The target is a translation elongation factor EFTu-like domain-containing protein, possibly just one domain of it. Its binding site spans several beta strands and the loops beside them, and the binder is a nanobody.

Target sequence: MEEEIGVVMHYFTKIGVAVVKIERGSLKVGDKIHIRGHTTDFTQLVESMQVEHEPIQEATPGQSIGLKVVERVREGDKVYKIIE

Starting nanobody: EVQLQASGGGLVQAGGSLRLSCAASGRTSEIEEMAWFRQAPGKEREFVTAIYWKVDIASYTDSVKGRFTISRDNAKNTVYLEMNSLKPEDTAVYYCATRNEVPLYGRFKPEQADYWGQGTQVTVSS

Predicted starting complex, target first:
């Protein structure tokens, strides 16, 4: 079961970080996510997140966060939280 | 290489407003972040605000939140700083800077700048 929680706004290639705008739900370190777009389809655990270059443990709607990702993503890719 | 031209400074009374501009030219496609720093007499250069070059996300030092707004015009390769409700303590030379790489953690620090613009003087009289 998956809940769409956000969208990729930008990708910092050299550090492997996606900027994700959280639109609904919440996202915590340790959650499992599925990132999908036209050229993107993979799952991963959330190992780290940041706001204003500082680590955070939980992200809520309205935040734009830095999310460490295991594969390249593109602007417009959707981020889903995997729920059991 | 990137060239940065800062402009828009001046003398203004407390409570007034100014708009600073930082125009970038040259190899601007490599820029990841642009920031404004300021240096008051006898003080070290300090962070004021920054915006990512390719996504409209900004950060501000606490003392300017709600008064200053950073924005960008990608068609002109220019970043603006709208300064409202100016205070005498905002008096400084304002510098724009860019960096081509954003670290995992940490706010834009002066030693991380790849390029600096010339400063523009902002003077706020009481």
């Amino acid at each position: 079961m998956e809940e769409e929680i956000g969208v990729v706004m930008h990708y910092f290639t050299k550090i492997g970080v996606a900027v994700v705008k959280i639109e609904r739900g919440s996202l915590k370190v340790g959650d499992k996510i599925h990132i999908r777009g036209h050229t993107t389809d993979f799952t991963q655990l959330v190992e780290s997140m940041q706001v204003e270059h500082e680590p955070i443990q939980e992200a809520t709607p309205g935040q734009s966060i830095g999310l460490k990702v295991v594969e390249r993503v593109r602007e417009g890719d959707k981020v889903y939280k995997i729920i059991e | 290489e990137v060239q940065l031209q800062a402009s828009g400074g001046g003398l203004v009374q407390a409570g007034g407003s100014l708009r600073l501009s930082c125009a970038a030219s040259g190899r601007t496609s490599e820029i990841e972040e642009m920031a404004w720093f300021r240096q008051a007499p006898g003080k070290e250069r300090e962070f004021v605000t920054a915006i990512y070059w390719k996504v409209d996300i900004a950060s501000y030092t606490d003392s300017v939140k709600g008064r200053f707004t950073i924005s960008r015009d990608n068609a002109k390769n220019t970043v603006y700083l709208e300064m409202n409700s100016l205070k005498p303590e905002d008096t400084a030379v304002y510098y724009c800077a860019t960096r081509n790489e954003v670290p995992l953690y940490g706010r834009f620090k002066p030693e991380q700048a790849d390029y600096w613009g010339q400063g523009t003087q902002v003077t706020v009289s009481s």

All structures and binding effects here are computed rather than measured, and may be mistaken. Residues are numbered sequentially along each chain, not by an antibody scheme. Every edit is in the nanobody, and each mutant is built on and compared with the reference, the best design so far.

## Ser59Lys + Gly106Ala

Ser59 in CDR2 rests against target Glu52, and Gly106 in CDR3 forms a backbone-to-backbone hydrogen bond with target His53. Against the reference, this mutant is predicted to lose on affinity and is dropped. It has no reliable modelled pose, so the cause is uncertain, though an added methyl could disturb the backbone pairing.

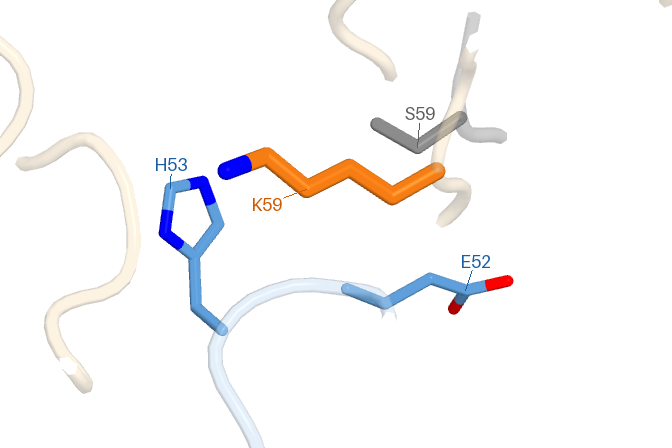
Ser59Lys beside target Glu52 and His53, with the old side chain gray, the new one orange and target residues blue. Dashes in these pictures mark polar contacts in a single prediction; a bond that most other predictions lack is treated as absent in the text.

## Tyr52Phe

Tyr52 in CDR2 lies against target Phe12 and His53 and hydrogen-bonds to the latter. Tyr52Phe is computed to bind about as well as the reference, which stays. The ring keeps both contacts without the hydrogen bond, suggesting that the hydroxyl adds little.

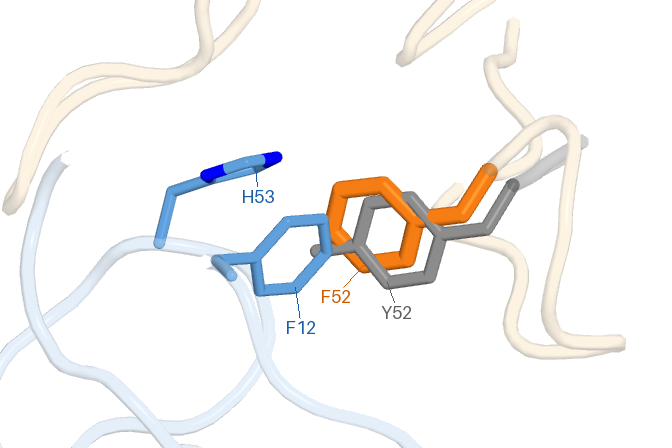
Tyr52Phe with target Phe12 and His53.

## Glu32Asp + Tyr105Phe

Glu32 in CDR1 hydrogen-bonds to target His10 and touches Phe12. Tyr105 in CDR3 covers target Gln50, His53, Glu54 and Pro55. The predicted outcome is essentially no change in affinity, and neither edit is kept. The target His10 and His53 contacts of these residues disappear, as does binder Glu101's salt bridge to target Lys14, so these interactions may be worth little.

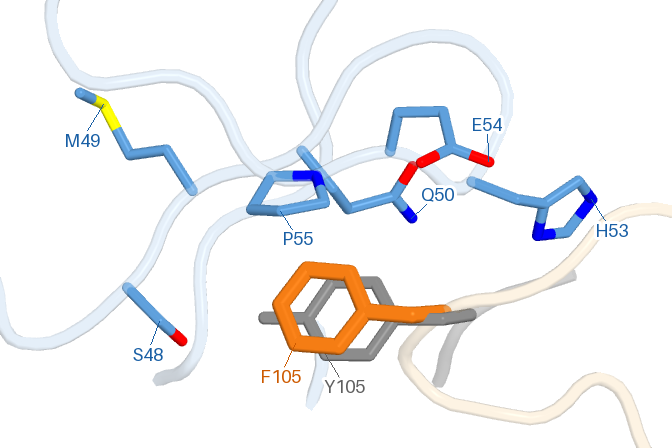
Tyr105Phe with target Gln50, His53, Glu54 and Pro55.

## Ser59Thr + Leu104Phe

Ser59 touches target Glu52, while Leu104 in CDR3 hydrogen-bonds through its backbone to target Gln50. Against the reference, the mutant wins on predicted affinity, and both edits carry forward.

Phe104 keeps that bond and spreads over target Val17, Ser48, Met49, Gln50, Gly66 and Lys68. Thr59 still touches target Glu52, and binder Pro103 gains a backbone hydrogen bond to target His53. Having no side chain, target Gly66 plausibly leaves room on the strands for a flat ring to bury itself, although the two edits' effects cannot be separated.

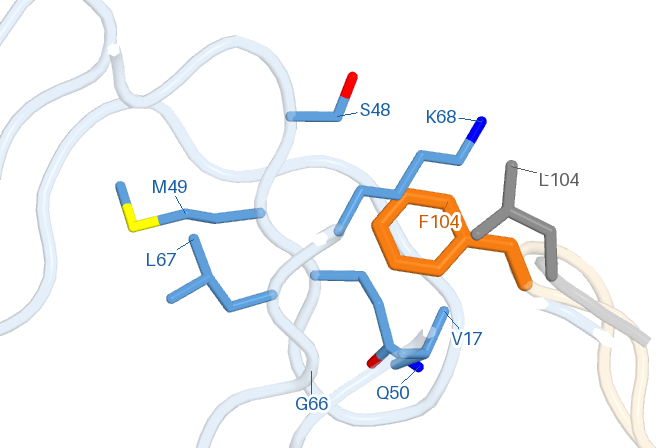
Leu104Phe with target Val17, Ser48, Met49, Gln50, Gly66, Leu67 and Lys68.

## Tyr105Ile

Tyr105 now contacts target Gln50, Glu54 and Pro55. Tyr105Ile and the reference come out equivalent in modelled binding, so tyrosine stays. Isoleucine reaches the same residues plus target His53, implying that a bulky aliphatic group can stand in for the ring.

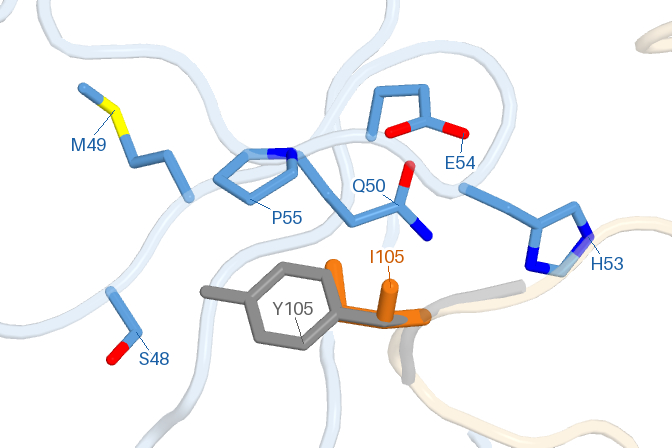
Tyr105Ile with target Gln50, His53, Glu54 and Pro55.

## Pro103Glu

Pro103 in CDR3 makes a backbone hydrogen bond to target His53. The prediction for Pro103Glu is a gain of affinity, making it the new reference. Glu103 preserves the bond, while neighbouring Phe104 gains its own backbone bond to target His53 and a contact with target Leu67. Proline restricts the backbone, so replacing it may let the loop settle more closely.

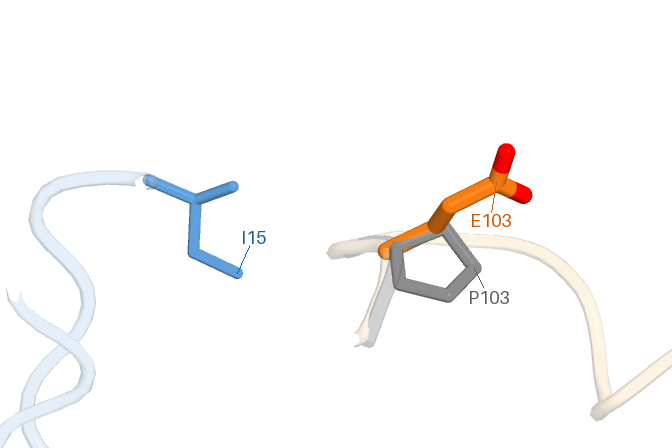
Pro103Glu with target Ile15.

## Glu32Asp + Ile57Val

Glu32 now touches only target Phe12, and Ile57 in CDR2 sits against target Val19 and Ser64. Against the reference, this mutant is predicted to win on affinity by a wide margin, and both edits are kept.

Asp32 stays on target Phe12, while Val57 only grazes its former partners. Binder Glu33 gains a hydrogen bond to target His53, and binder Tyr52 reaches target Val19, but Tyr52 and Gly106 each lose a hydrogen bond to that histidine. Shorter side chains may let the loops reseat, though the contacts do not readily explain so large a gain.

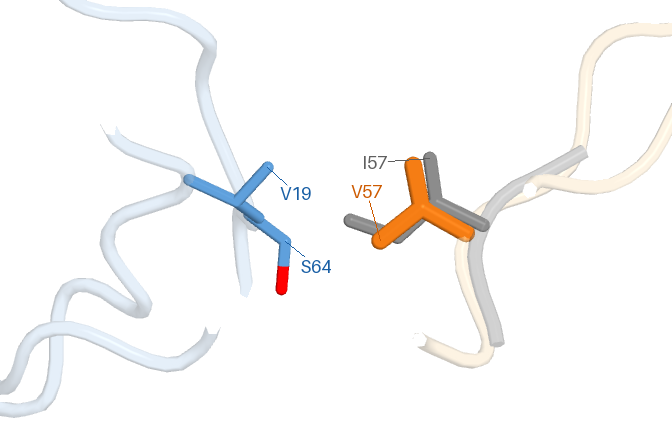
Ile57Val with target Val19 and Ser64.

## Thr59Ile + Val102Ile

Thr59 touches target Glu52, and Val102 in CDR3 leans on target Phe12. Computed binding is worse than for the reference, which stands. Both isoleucines reach target His53, and Ile102 adds target Ile15. However, binder Val55 leaves target Val19, and the framework loses Tyr60's backbone hydrogen bond and Lys65's salt bridge to target Glu52. The added bulk may displace more useful contacts than it creates.

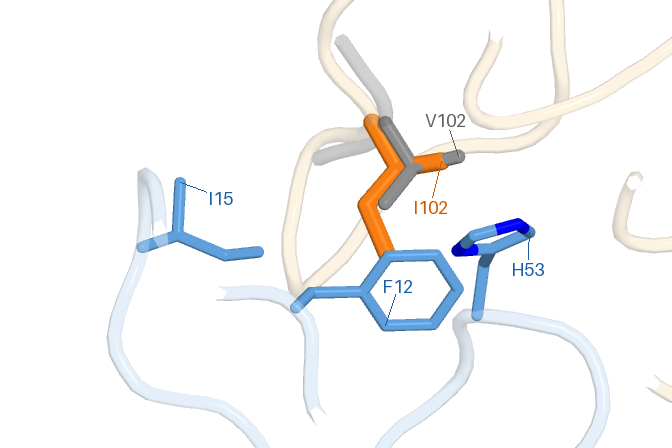
Val102Ile with target Phe12, Ile15 and His53.

## Thr59Tyr + Phe104Thr

Thr59 adjoins target Glu52, and Phe104 covers the strands around target Gly66. The predicted outcome is a large loss of affinity, and the mutant is discarded. No dependable pose emerges. Threonine may cover too little of the strands, tyrosine may crowd the target loop, or both.

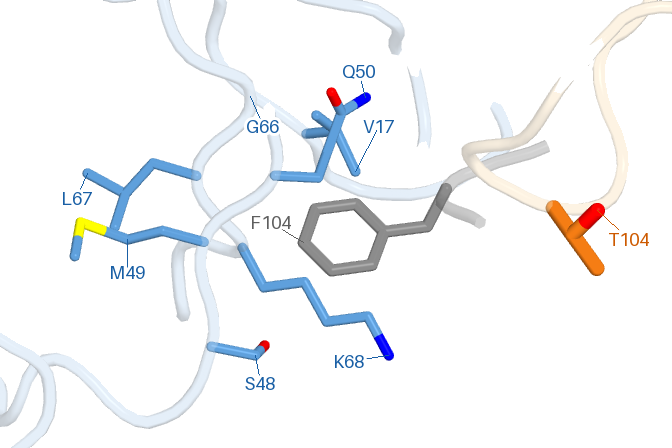
Phe104Thr laid onto the reference's pose, with target Val17, Gln50, Gly66 and Lys68.

## Thr59Arg

This edit changes only Thr59, next to target Glu52. Against the reference, Thr59Arg loses heavily on predicted affinity, so threonine remains. Arginine touches the glutamate without forming a salt bridge, and binder Tyr60 and Lys65 lose their bonds to it. Target His53 trades its hydrogen bond with binder Glu33 for one with binder Tyr52. Despite its complementary charge, the long side chain probably disrupts an existing polar network.

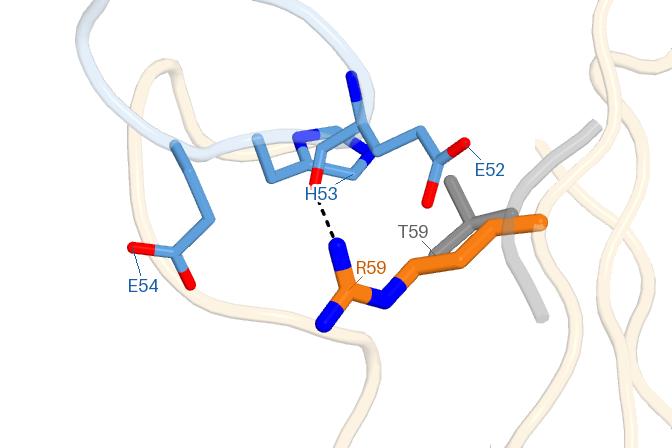
Thr59Arg with target Glu52, His53 and Glu54.

## Phe104Ser + Gly106His

Phe104 lies across the target strands, and Gly106 pairs with the backbone of target His53. The mutant is expected to bind far worse than the reference and is set aside. It cannot be placed with confidence. Serine removes much nonpolar surface and histidine adds bulk where backbones meet, so either could be responsible.

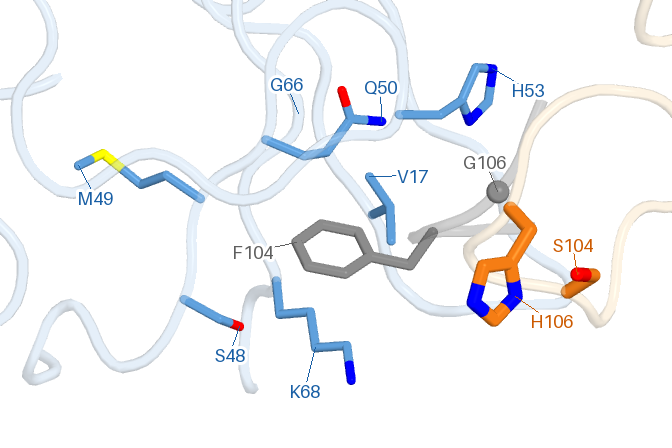
Phe104Ser + Gly106His laid onto the reference's pose, with target Val17, Gln50, His53 and Gly66.

## Asp32Leu + Val55His

Asp32 touches target Phe12, and Val55 in CDR2 contacts target His10 and Val19. The prediction is a steep loss of affinity, leaving the reference unchanged. Without a trustworthy pose, contacts cannot explain it, though histidine may be too large or polar for valine's place.

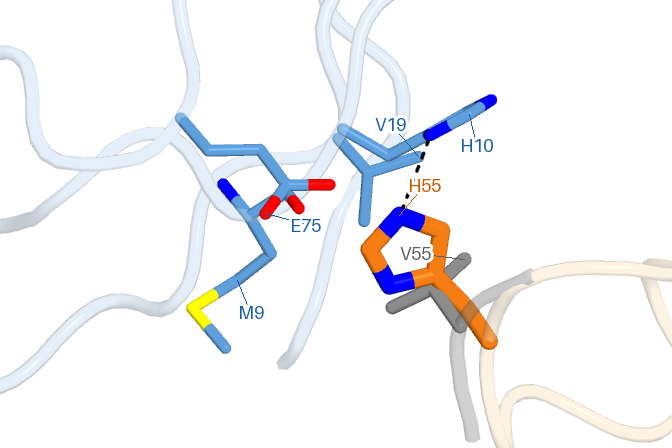
Val55His with target Met9, His10, Val19 and Glu75.

## Val102Gln + Tyr105Asn

Val102 meets target Phe12, and Tyr105 meets target Gln50, Glu54 and Pro55. Against the reference, this mutant is predicted to lose badly on affinity and is not kept. Its pose is uncertain, but polar amides are costly to remove from water and probably suit the target's phenylalanine and proline rings poorly.

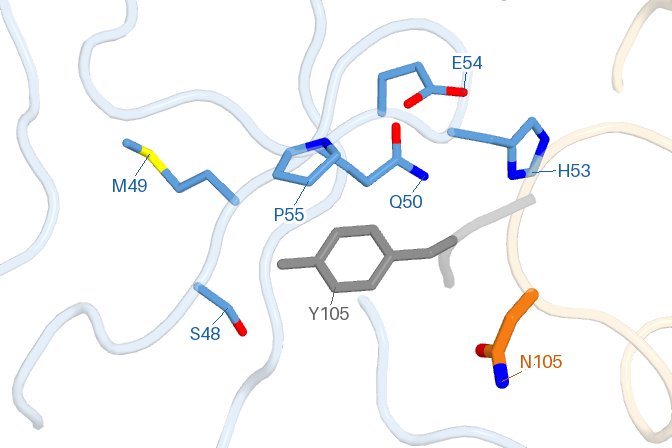
Tyr105Asn laid onto the reference's pose, with target Gln50, Glu54 and Pro55.

## Glu101Asp + Arg107Asn

In CDR3, Glu101 rests against target Lys14, while Arg107 only brushes target His53. Modelled binding is far worse than for the reference, which is retained. No convincing complex forms, and the modest original contacts do not explain the drop. One or both residues may help shape the loop.

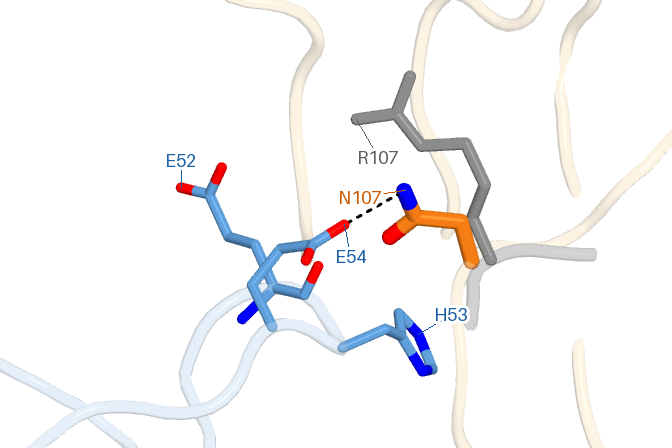
Arg107Asn with target Glu52, His53 and Glu54.

## Tyr52Leu + Tyr105Val

Tyr52 contacts target Phe12, Val19 and His53, and Tyr105 spans target Gln50, Glu54 and Pro55. The predicted outcome is a large loss of affinity, so both tyrosines stay. Leu52 retains only target Phe12, and Val105 only target Pro55. Binder Val55 leaves target Val19, and binder Tyr60 and Phe104 lose backbone bonds to target Glu52 and His53, respectively. Together, the smaller side chains seem to underfill the interface.

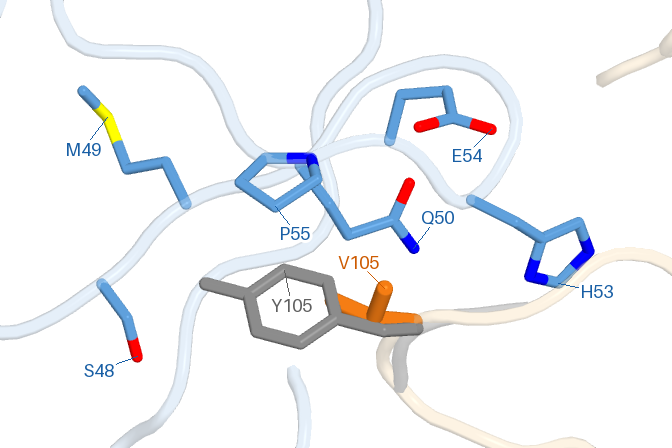
Tyr105Val with target Gln50, Glu54 and Pro55.

## Arg99Tyr + Tyr105Asp

Arg99 in CDR3 scarcely reaches target His53, while Tyr105 lies along target Gln50, Glu54 and Pro55. Against the reference, the mutant falls far behind on predicted affinity and is dropped. Its placement is unresolved. Aspartate could repel target Glu54, or losing Arg99 could unsettle CDR3.

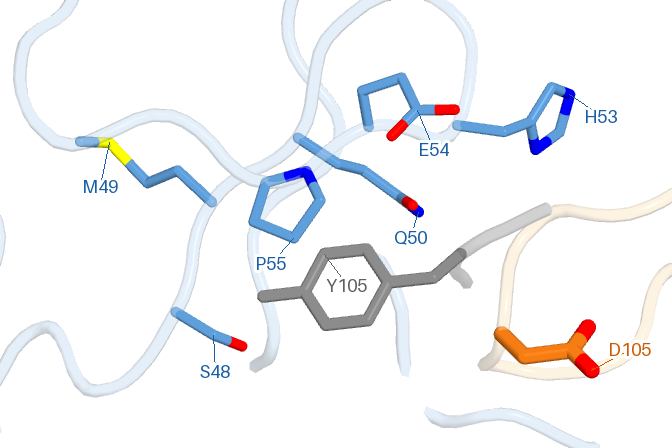
Tyr105Asp with target Gln50, Glu54 and Pro55.

## The design and its lessons

The best design carries Glu32Asp + Ile57Val + Ser59Thr + Pro103Glu + Leu104Phe. It has a confidently modelled interface and is predicted to bind far better than the starting nanobody.

Final sequence: EVQLQASGGGLVQAGGSLRLSCAASGRTSEIDEMAWFRQAPGKEREFVTAIYWKVDVATYTDSVKGRFTISRDNAKNTVYLEMNSLKPEDTAVYYCATRNEVEFYGRFKPEQADYWGQGTQVTVSS

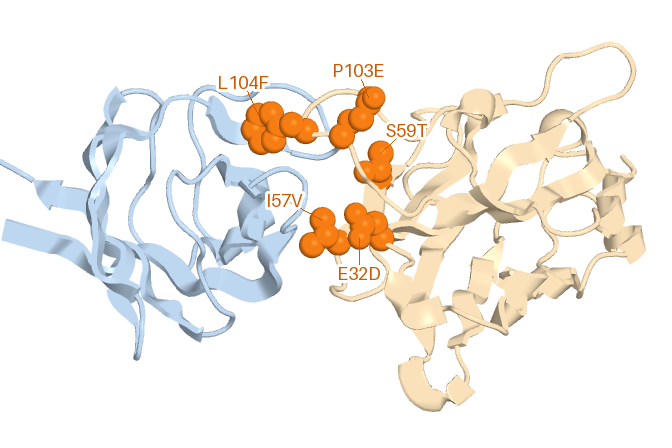
The whole final complex, with the target pale blue, the binder pale orange and side chains that differ from the start as orange spheres.

The predictions favor a CDR3 that lays phenylalanine at 104 over the strands around target Gly66 and holds target His53 through the backbone at 103, 104 and 106. Glutamate is preferred to proline at 103. Position 105 accepts tyrosine, phenylalanine or isoleucine, which suggests a need for nonpolar bulk. Around target His10, Phe12 and Val19, the favored binder has an aromatic ring at 52, valines at 55 and 102, and the shorter pair Asp32 and Val57. A small residue such as threonine at 59 appears to let framework Tyr60 and Lys65 engage target Glu52.

The predictions argue against arginine at 59, and probably other bulky residues there. With less certainty, because these edits come in pairs, they also discourage small polar residues at 104 or 105, replacing Gly106, and disturbing the binder's charged Arg99, Glu101 and Arg107, however modest their contacts look.